Scientist: The target is a phage head-tail adaptor from Aneurinibacillus: MAEGTVIQPRYLDVIRDAADAAVAKSLVTINGEQKEFPIYRTLVDGYKIRKYIYIQNDTGHITNAVLLDHTGNQLAIKTHNVQKGTDGFVICFELEIKLEVK

The starting antibody Fv, numbered sequentially along each chain, is: VH: DVQLQESGPSLVKPSQTLSLTCSVTGDSISRGGWSWIRKFPGNRLEYMGYVDKKGDPFYNPSLKSRISITRDTSKNQYYLDLNSVTTEDTATYYCANDLLQYWGQGTLVTVSA VL: DIVLTQSPATLSVTPGNSVSLSCRASQSIEEDLHWYQQKSHESPRLLIKYSEELASGIPSRFRGRGRGTRFRLSINSVETEDFGMYFCQQLYLIPYTFGGGTKLEIK

Folding the sequences together gives this model.
């Protein structure tokens, strides 16, 4: 009878909004050097958050991308092995918010 | 549950400003981003731009000096202004959310002398 | 701007048969491609999100596949309500762009 915690949608909404708001910018490693990029675009679909970073003019070897919070702490890391030419290149961090009861 | 509806004139004279309103029900426009798209005769679709949840606009460069997208959160409406129109701006205009998941019915705007 | 090329321009099919529609991007757009259906006198209807994800309320006979520059929309066992225009749309870079469409018509 006294079993099961049921997560209400409101709780997931709060967590998703907090996760979205935490992301301030990105660092991308190009030719071995880190460079800051703003968040180009955010798309939210239910509890999926996509953060996009646009590298327009830089060229070279992209090896790493990192999402940062407002104080510079790392939130997410994505490894790459891409030789970027002159076309615009977009990096996407796709995050899905889930909450499990144990 | 989100619904969008375009309103505005169906006929605009060349050199004038085309002004359209999108009324949104079922959600607050301050919670997301909102787009304008148009469909020319011959089934060509063109993305015009959007206003994000902070109220900052983004425009298709092909329209940059002529387009303005604004909003009024108290009316739950957002707006398209397209300046200096020509007959080539004749199209069906749609409003939609940022994911282009919810679309209005579309409104045909004819530019003719 | 990223150009999306759809083929064929027109596809005639008898209801009950299966079809596949093609969309090709001028550069890699990864999986950032949506598919829409538009019937006469209606607004576009989202079918497939991010190349392969079925949109809410869309029948499972619709299936998307692809990544990079080549994408396909398949319709298994076409029904009479499926006839109309189909558009692909990229959301990799702004401005978003649309393909020229494929008209699906009854044979």
């Amino acid at each position: 009878m006294a079993e099961g915690t049921v997560i209400q949608p409101r709780y997931l909404d709060v967590i998703r909004d907090a996760a979205d708001a935490a992301v301030a910018k990105s660092l991308v490693t190009i030719n071995g050097e880190q460079k800051e990029f703003p968040i180009y675009r955010t798309l939210v679909d239910g509890y999926k958050i996509r953060k996009y970073i646009y590298i327009q003019n830089d060229t070279g070897h992209i090896t790493n991308a990192v999402l940062l919070d407002h104080t510079g702490n790392q939130l997410a890391i994505k490894t790459h092995n891409v030789q970027k030419g002159t076309d615009g290149f977009v990096i996407c961090f796709e995050l899905e918010i889930k909450l499990e009861v144990k | 549950d989100v619904q969008l509806q375009e309103s505005g004139p169906s006929l605009v004279k060349p050199s004038q400003t085309l002004s359209l309103t999108c009324s949104v029900t079922g959600d607050s426009i301050s919670r997301g981003g909102w787009s304008w798209i148009r469909k020319f005769p011959g089934n060509r679709l063109e993305y015009m731009g959007y206003v994000d949840k902070k109220g900052d606009p983004f425009y298709n460069p092909s329209l940059k000096s002529r387009i303005s997208i604004t909003r009024d959160t108290s009316k739950n409406q957002y707006y398209l202004d397209l300046n200096s129109v020509t007959t080539e701006d004749t199209a069906t205009y749609y409003c939609a959310n940022d994911l282009l998941q919810y679309w209005g019915q579309g409104t045909l705007v004819t530019v003719s002398a | 701007d990223i150009v999306l090329t759809q083929s064929p321009a027109t596809l005639s099919v008898t209801p009950g048969n299966s079809v596949s529609l093609s969309c090709r991007a001028s550069q890699s757009i990864e999986e950032d491609l949506h598919w829409y259906q538009q019937k006469s006198h209606e607004s576009p209807r989202l079918l497939i999100k991010y190349s392969e994800e079925l949109a809410s309320g869309i029948p499972s006979r619709f299936r998307g596949r692809g990544r990079g520059t080549r994408f396909r929309l398949s319709i298994n066992s076409v029904e009479t309500e499926d006839f109309g225009m189909y558009f692909c749309q990229q959301l990799y870079l702004i401005p978003y762009t649309f393909g020229g469409g494929t008209k699906l018509e009854i044979k």

How does it sit?

Colleague: All structures and binding effects here are computed, not measured. Light-chain CDR-L3, residues 91 to 96, lies against target strand residues Y40, R41, Y54 and V90. Light-chain K49 and heavy-chain L99 meet target D45, while heavy-chain K53 pairs with D20 on a target helix.

Scientist: With heavy-chain R31Y and light-chain Y92F, would the complex be more or less stable?

Colleague: Far less stable, by prediction, with no reliable placement. R31 in CDR-H1 sat near the like-charged target R16, while Y92 hydrogen-bonded to the backbone of target V90. Phenylalanine lacks the hydroxyl for that bond, but this pair cannot apportion blame.

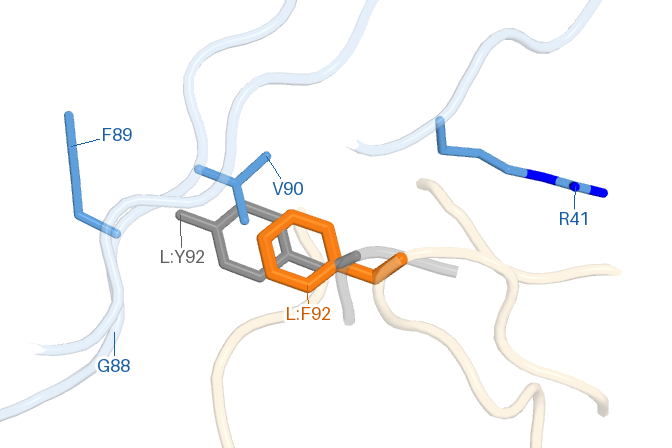
Light-chain Y92F near target R41 and V90, with the old side chain gray, the new orange and target residues blue. Only one of the repeated predictions is pictured each time, with dashes for its possible hydrogen bonds; a bond that most other predictions lack is treated as absent in the text.

Scientist: Judge light-chain Y92I with L93M: does binding drop?

Colleague: Yes, predicted binding drops sharply, and the pose is unresolved. Isoleucine removes the ring and hydroxyl, while flexible methionine replaces a leucine nestled among target Y40, Y54 and V90. Either could matter.

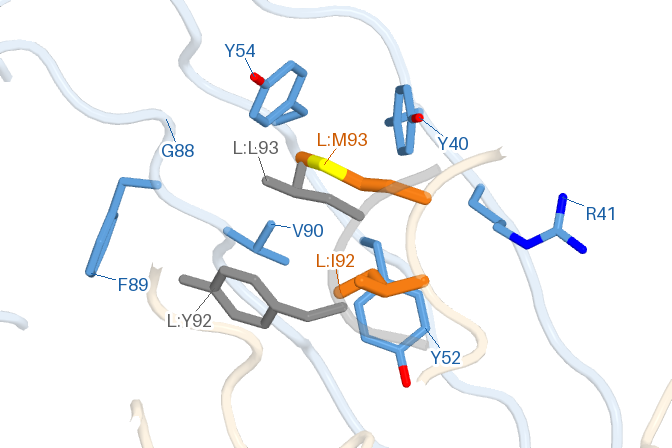
Light-chain Y92I and L93M near target Y40, Y54 and V90.

Scientist: Is heavy-chain K53H with light-chain E30W tighter or looser?

Colleague: Looser, as modelled. In CDR-H2, H53 trades the salt bridge to target D20 for a hydrogen bond, while W30 in CDR-L1 reaches target V82 and F89. The antibody shifts, losing its light-chain K49 and heavy-chain L99 contacts with target D45, which may outweigh the gains.

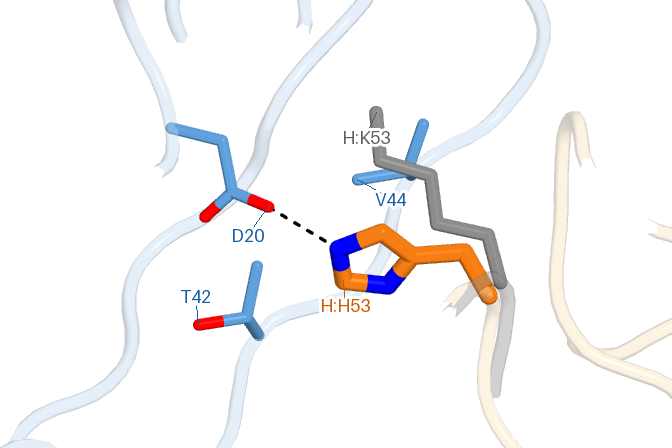
Heavy-chain K53H near target D20, T42 and V44, with the old binder laid onto the new pose.

Scientist: With heavy-chain Y50T and light-chain Y96L, does it hold on differently?

Colleague: Not really; the expected hold is unchanged. Y50 only grazed target R41, and threonine makes no lasting contact. L96 gives up a hydrogen bond to R41 and most of its contact, so neither tyrosine seems essential.

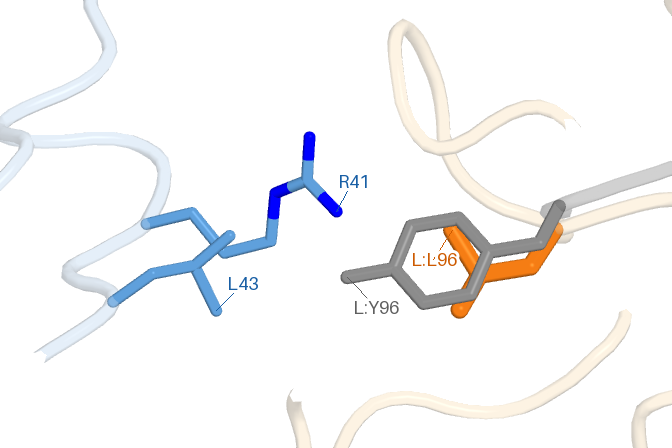
Light-chain Y96L near target R41 and L43.

Scientist: Would light-chain K49M make the complex more or less stable?

Colleague: Much less stable in the prediction, with no trustworthy pose. This framework lysine formed a salt bridge with target D45. Methionine is similarly long but neutral, suggesting the charge matters.

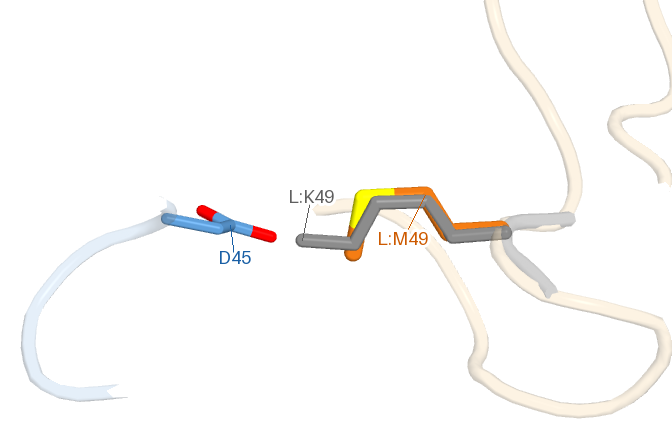
Light-chain K49M near target D45, laid onto the earlier pose.

Scientist: Does binding drop with light-chain L93F and I94S?

Colleague: Yes, computed binding falls steeply, leaving the placement uncertain. Phenylalanine may crowd the space between target Y40, Y54 and V90, while serine removes the nonpolar bulk that lay against target R41. Their effects are inseparable here.

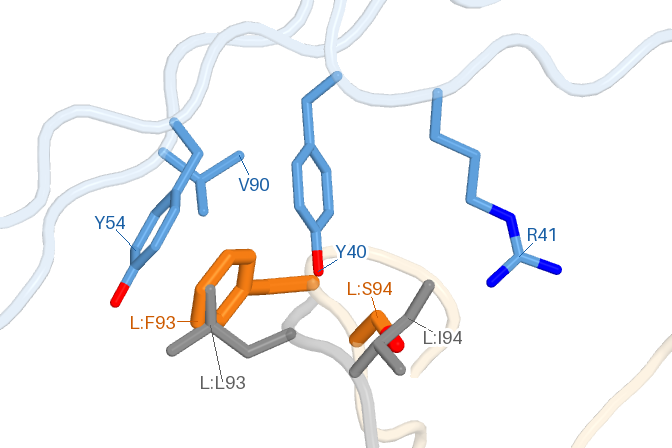
Light-chain L93F and I94S near target Y40, R41, Y54 and V90.

Scientist: Is light-chain Y92F alone tighter or looser?

Colleague: Far looser by prediction, again without a dependable pose. Only the hydroxyl is removed, so its bond to the target V90 backbone looks crucial. This replacement could by itself explain the result with heavy-chain R31Y.

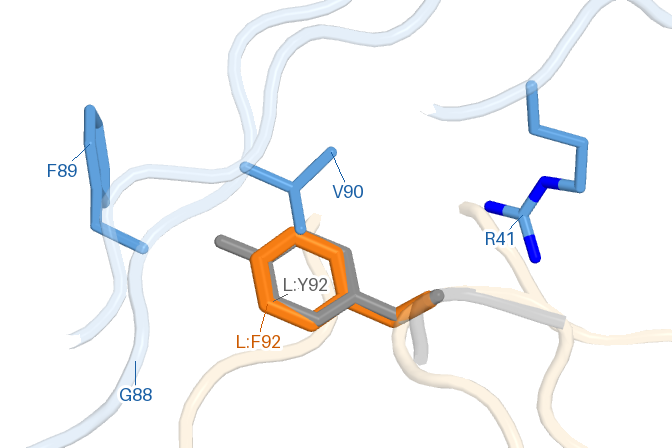
Light-chain Y92F near target R41, F89 and V90, laid onto the earlier pose.

Scientist: Does light-chain L93I change the hold?

Colleague: Yes, it is predicted to hold better, making this the best design so far. Isoleucine keeps target Y54 and V90 and exchanges Y40 for G88, while light-chain I94 now rests against Y40. Branching nearer the backbone may suit this space.

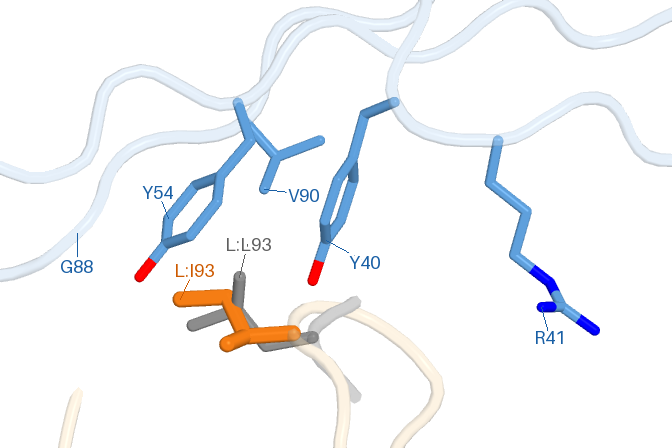
Light-chain L93I near target Y40, Y54, G88 and V90.

Scientist: Add light-chain Y50I to that: more or less stable?

Colleague: Less stable, as computed. Both side chains touch target R50 from CDR-L2, but a flat ring probably suits arginine better. Light-chain I94 also loses target Y40, so tyrosine stays.

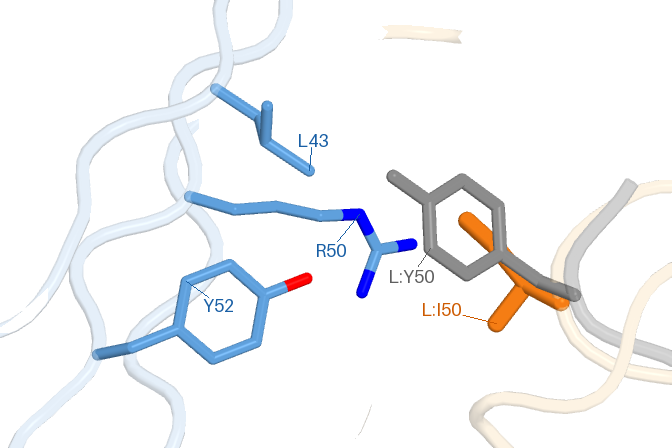
Light-chain Y50I near target L43, R50 and Y52.

Scientist: Does binding drop with heavy-chain Q101F and light-chain D32E?

Colleague: No, predicted binding climbs, and both carry forward. In CDR-H3, F101 lies against target D45, which glutamine only brushed. In CDR-L1, the longer glutamate reaches target Y52 and hydrogen-bonds to it. Either or both could be responsible.

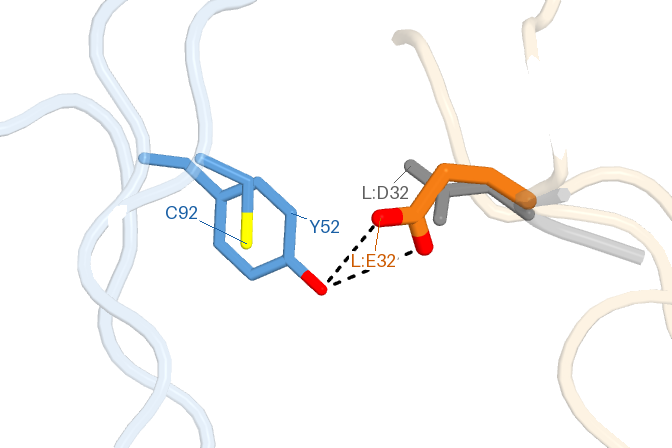
Light-chain D32E near target Y52 and C92.

Scientist: Against the best design so far, is light-chain I93L tighter or looser?

Colleague: Looser, in the prediction. Leucine regains target Y40 but leaves G88, and light-chain Y92 loses contact with target F89. Isoleucine may help position its neighbour, and it stays.

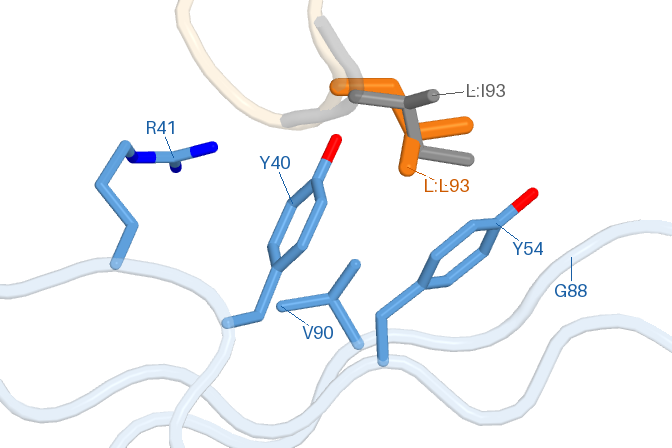
Light-chain I93L near target Y40, Y54, G88 and V90.

Scientist: Do light-chain L91S and I94L alter the hold?

Colleague: Yes, the modelled hold improves, giving a new best design so far. Both keep their backbone hydrogen bonds, 91 to target R41 and 94 to target Y40. L94 also leans on R41, a plausible gain, though neither replacement is isolated.

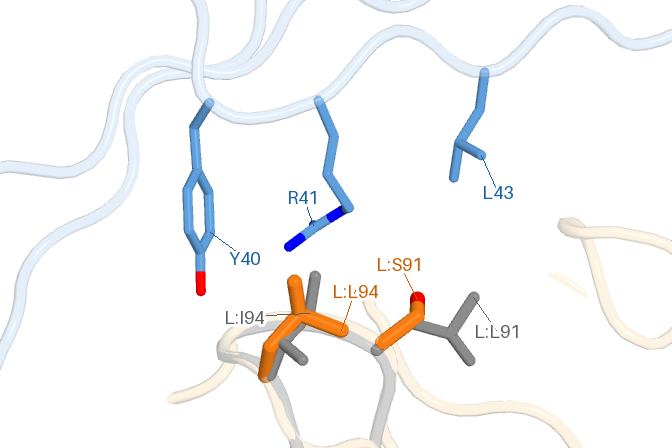
Light-chain L91S and I94L near target Y40, R41 and L43.

Scientist: Would heavy-chain R31E and D98K leave the complex more or less stable?

Colleague: Far less stable by prediction, and in a different pose. Opposite charges might seem attractive, but E31 finds no steady partner, not even target R16. K98 in CDR-H3 scarcely reaches target D45 and gives up the aspartate's contact with target L43.

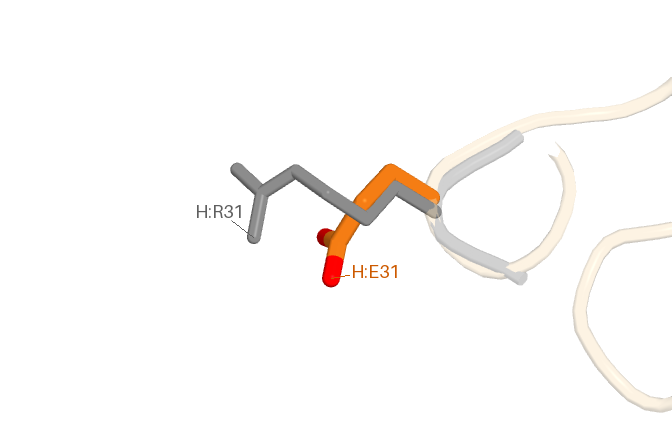
Heavy-chain R31E, with the old binder laid onto the new pose and no target residue close enough to draw.

Scientist: Does binding drop with light-chain S91H?

Colleague: No, expected binding holds steady, and serine stays. The bond to target R41 comes from the binder's backbone, which probably explains why either side chain serves.

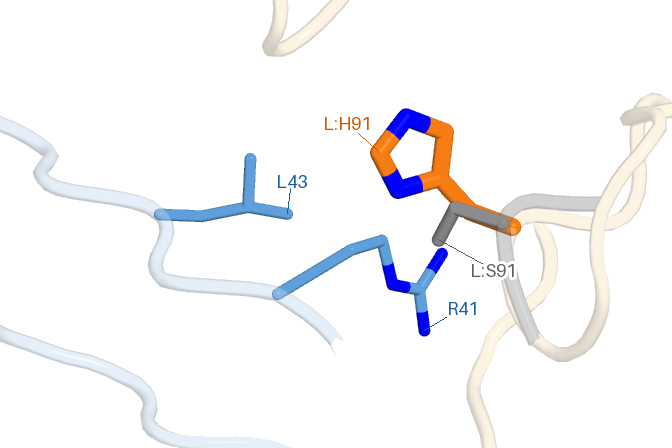
Light-chain S91H near target R41 and L43.

Scientist: Is heavy-chain R31K tighter or looser?

Colleague: Neither; predicted affinity is about the same, so arginine stays. Lysine avoids the close approach to target R16 but makes no lasting contact, suggesting that repulsion costs little.

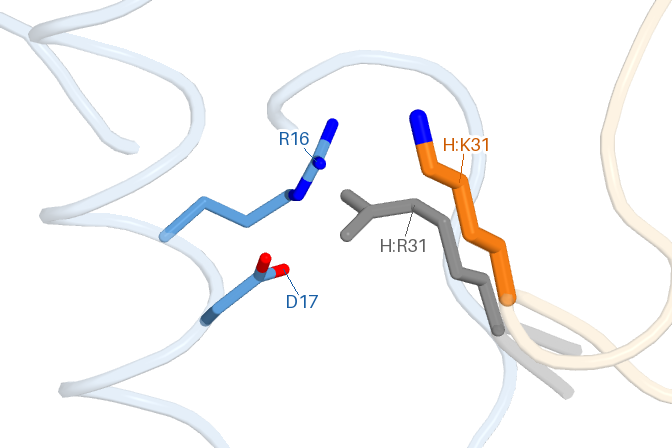
Heavy-chain R31K near target R16 and D17.

Scientist: Do heavy-chain L99Q and light-chain Y92K change the hold?

Colleague: Yes, the computed hold weakens greatly, with no credible pose. Polar glutamine replaces a leucine against target L43 and D45. Lysine removes the ring against target F89 and V90, along with its hydroxyl. Losing Y92 could suffice, so the importance of L99 remains uncertain.

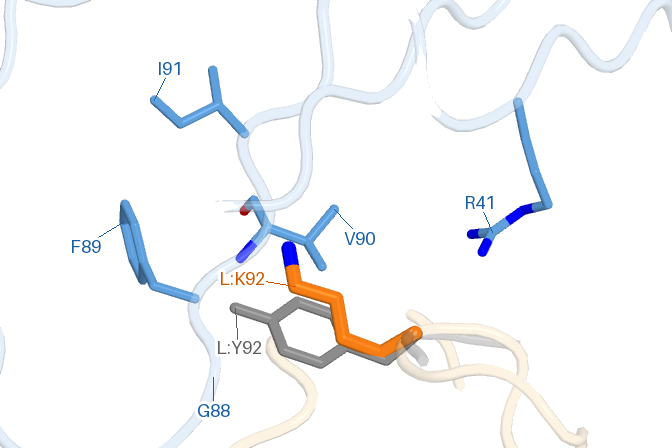
Light-chain Y92K near target R41, F89 and V90, laid onto the earlier pose.

Scientist: With light-chain S91 and L94 in place, is light-chain I93L more or less stable?

Colleague: Less stable again, by prediction. Leucine once more trades target G88 for Y40, so the preference for isoleucine survives the neighbouring replacements.

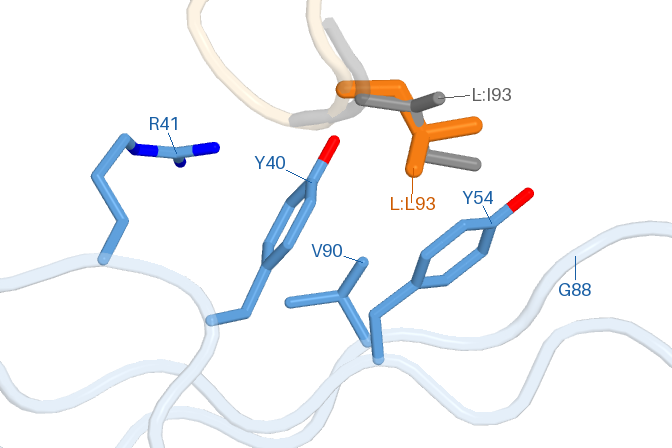
Light-chain I93L near target Y40, Y54, G88 and V90.

Scientist: Which design is best overall?

Colleague: The one with heavy-chain Q101F and light-chain D32E, L91S, L93I and I94L. It is predicted to bind far better than the start, with a confidently modelled interface: VH: DVQLQESGPSLVKPSQTLSLTCSVTGDSISRGGWSWIRKFPGNRLEYMGYVDKKGDPFYNPSLKSRISITRDTSKNQYYLDLNSVTTEDTATYYCANDLLFYWGQGTLVTVSA VL: DIVLTQSPATLSVTPGNSVSLSCRASQSIEEELHWYQQKSHESPRLLIKYSEELASGIPSRFRGRGRGTRFRLSINSVETEDFGMYFCQQSYILPYTFGGGTKLEIK

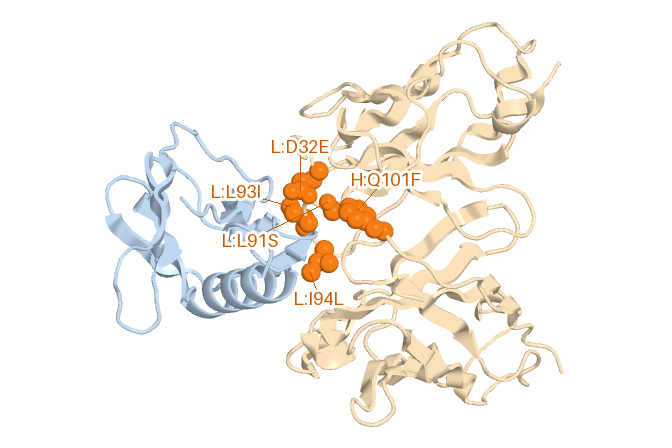
The final complex, with the target pale blue, the binder pale orange and side chains differing from the start as orange spheres.

Scientist: What does this target want from a binder?

Colleague: The predictions favor light-chain CDR-L3 hydrogen-bonded through its backbone to target Y40 and R41, with tyrosine at 92 reaching the target V90 backbone and isoleucine at 93 against target Y54, G88 and V90. They also favor light-chain K49 opposite target D45 and light-chain Y50 against target R50.

Light-chain E32 at target Y52 and L94 at target Y40 and R41 look useful, though each arrived with a partner. So did heavy-chain F101, whose target contact does not persist in the final model. Light-chain 91 and 96 seem more tolerant.

The predictions argue against removing the light-chain Y92 hydroxyl or K49 charge, and against charge reversals or bulky additions that move the antibody off this pose.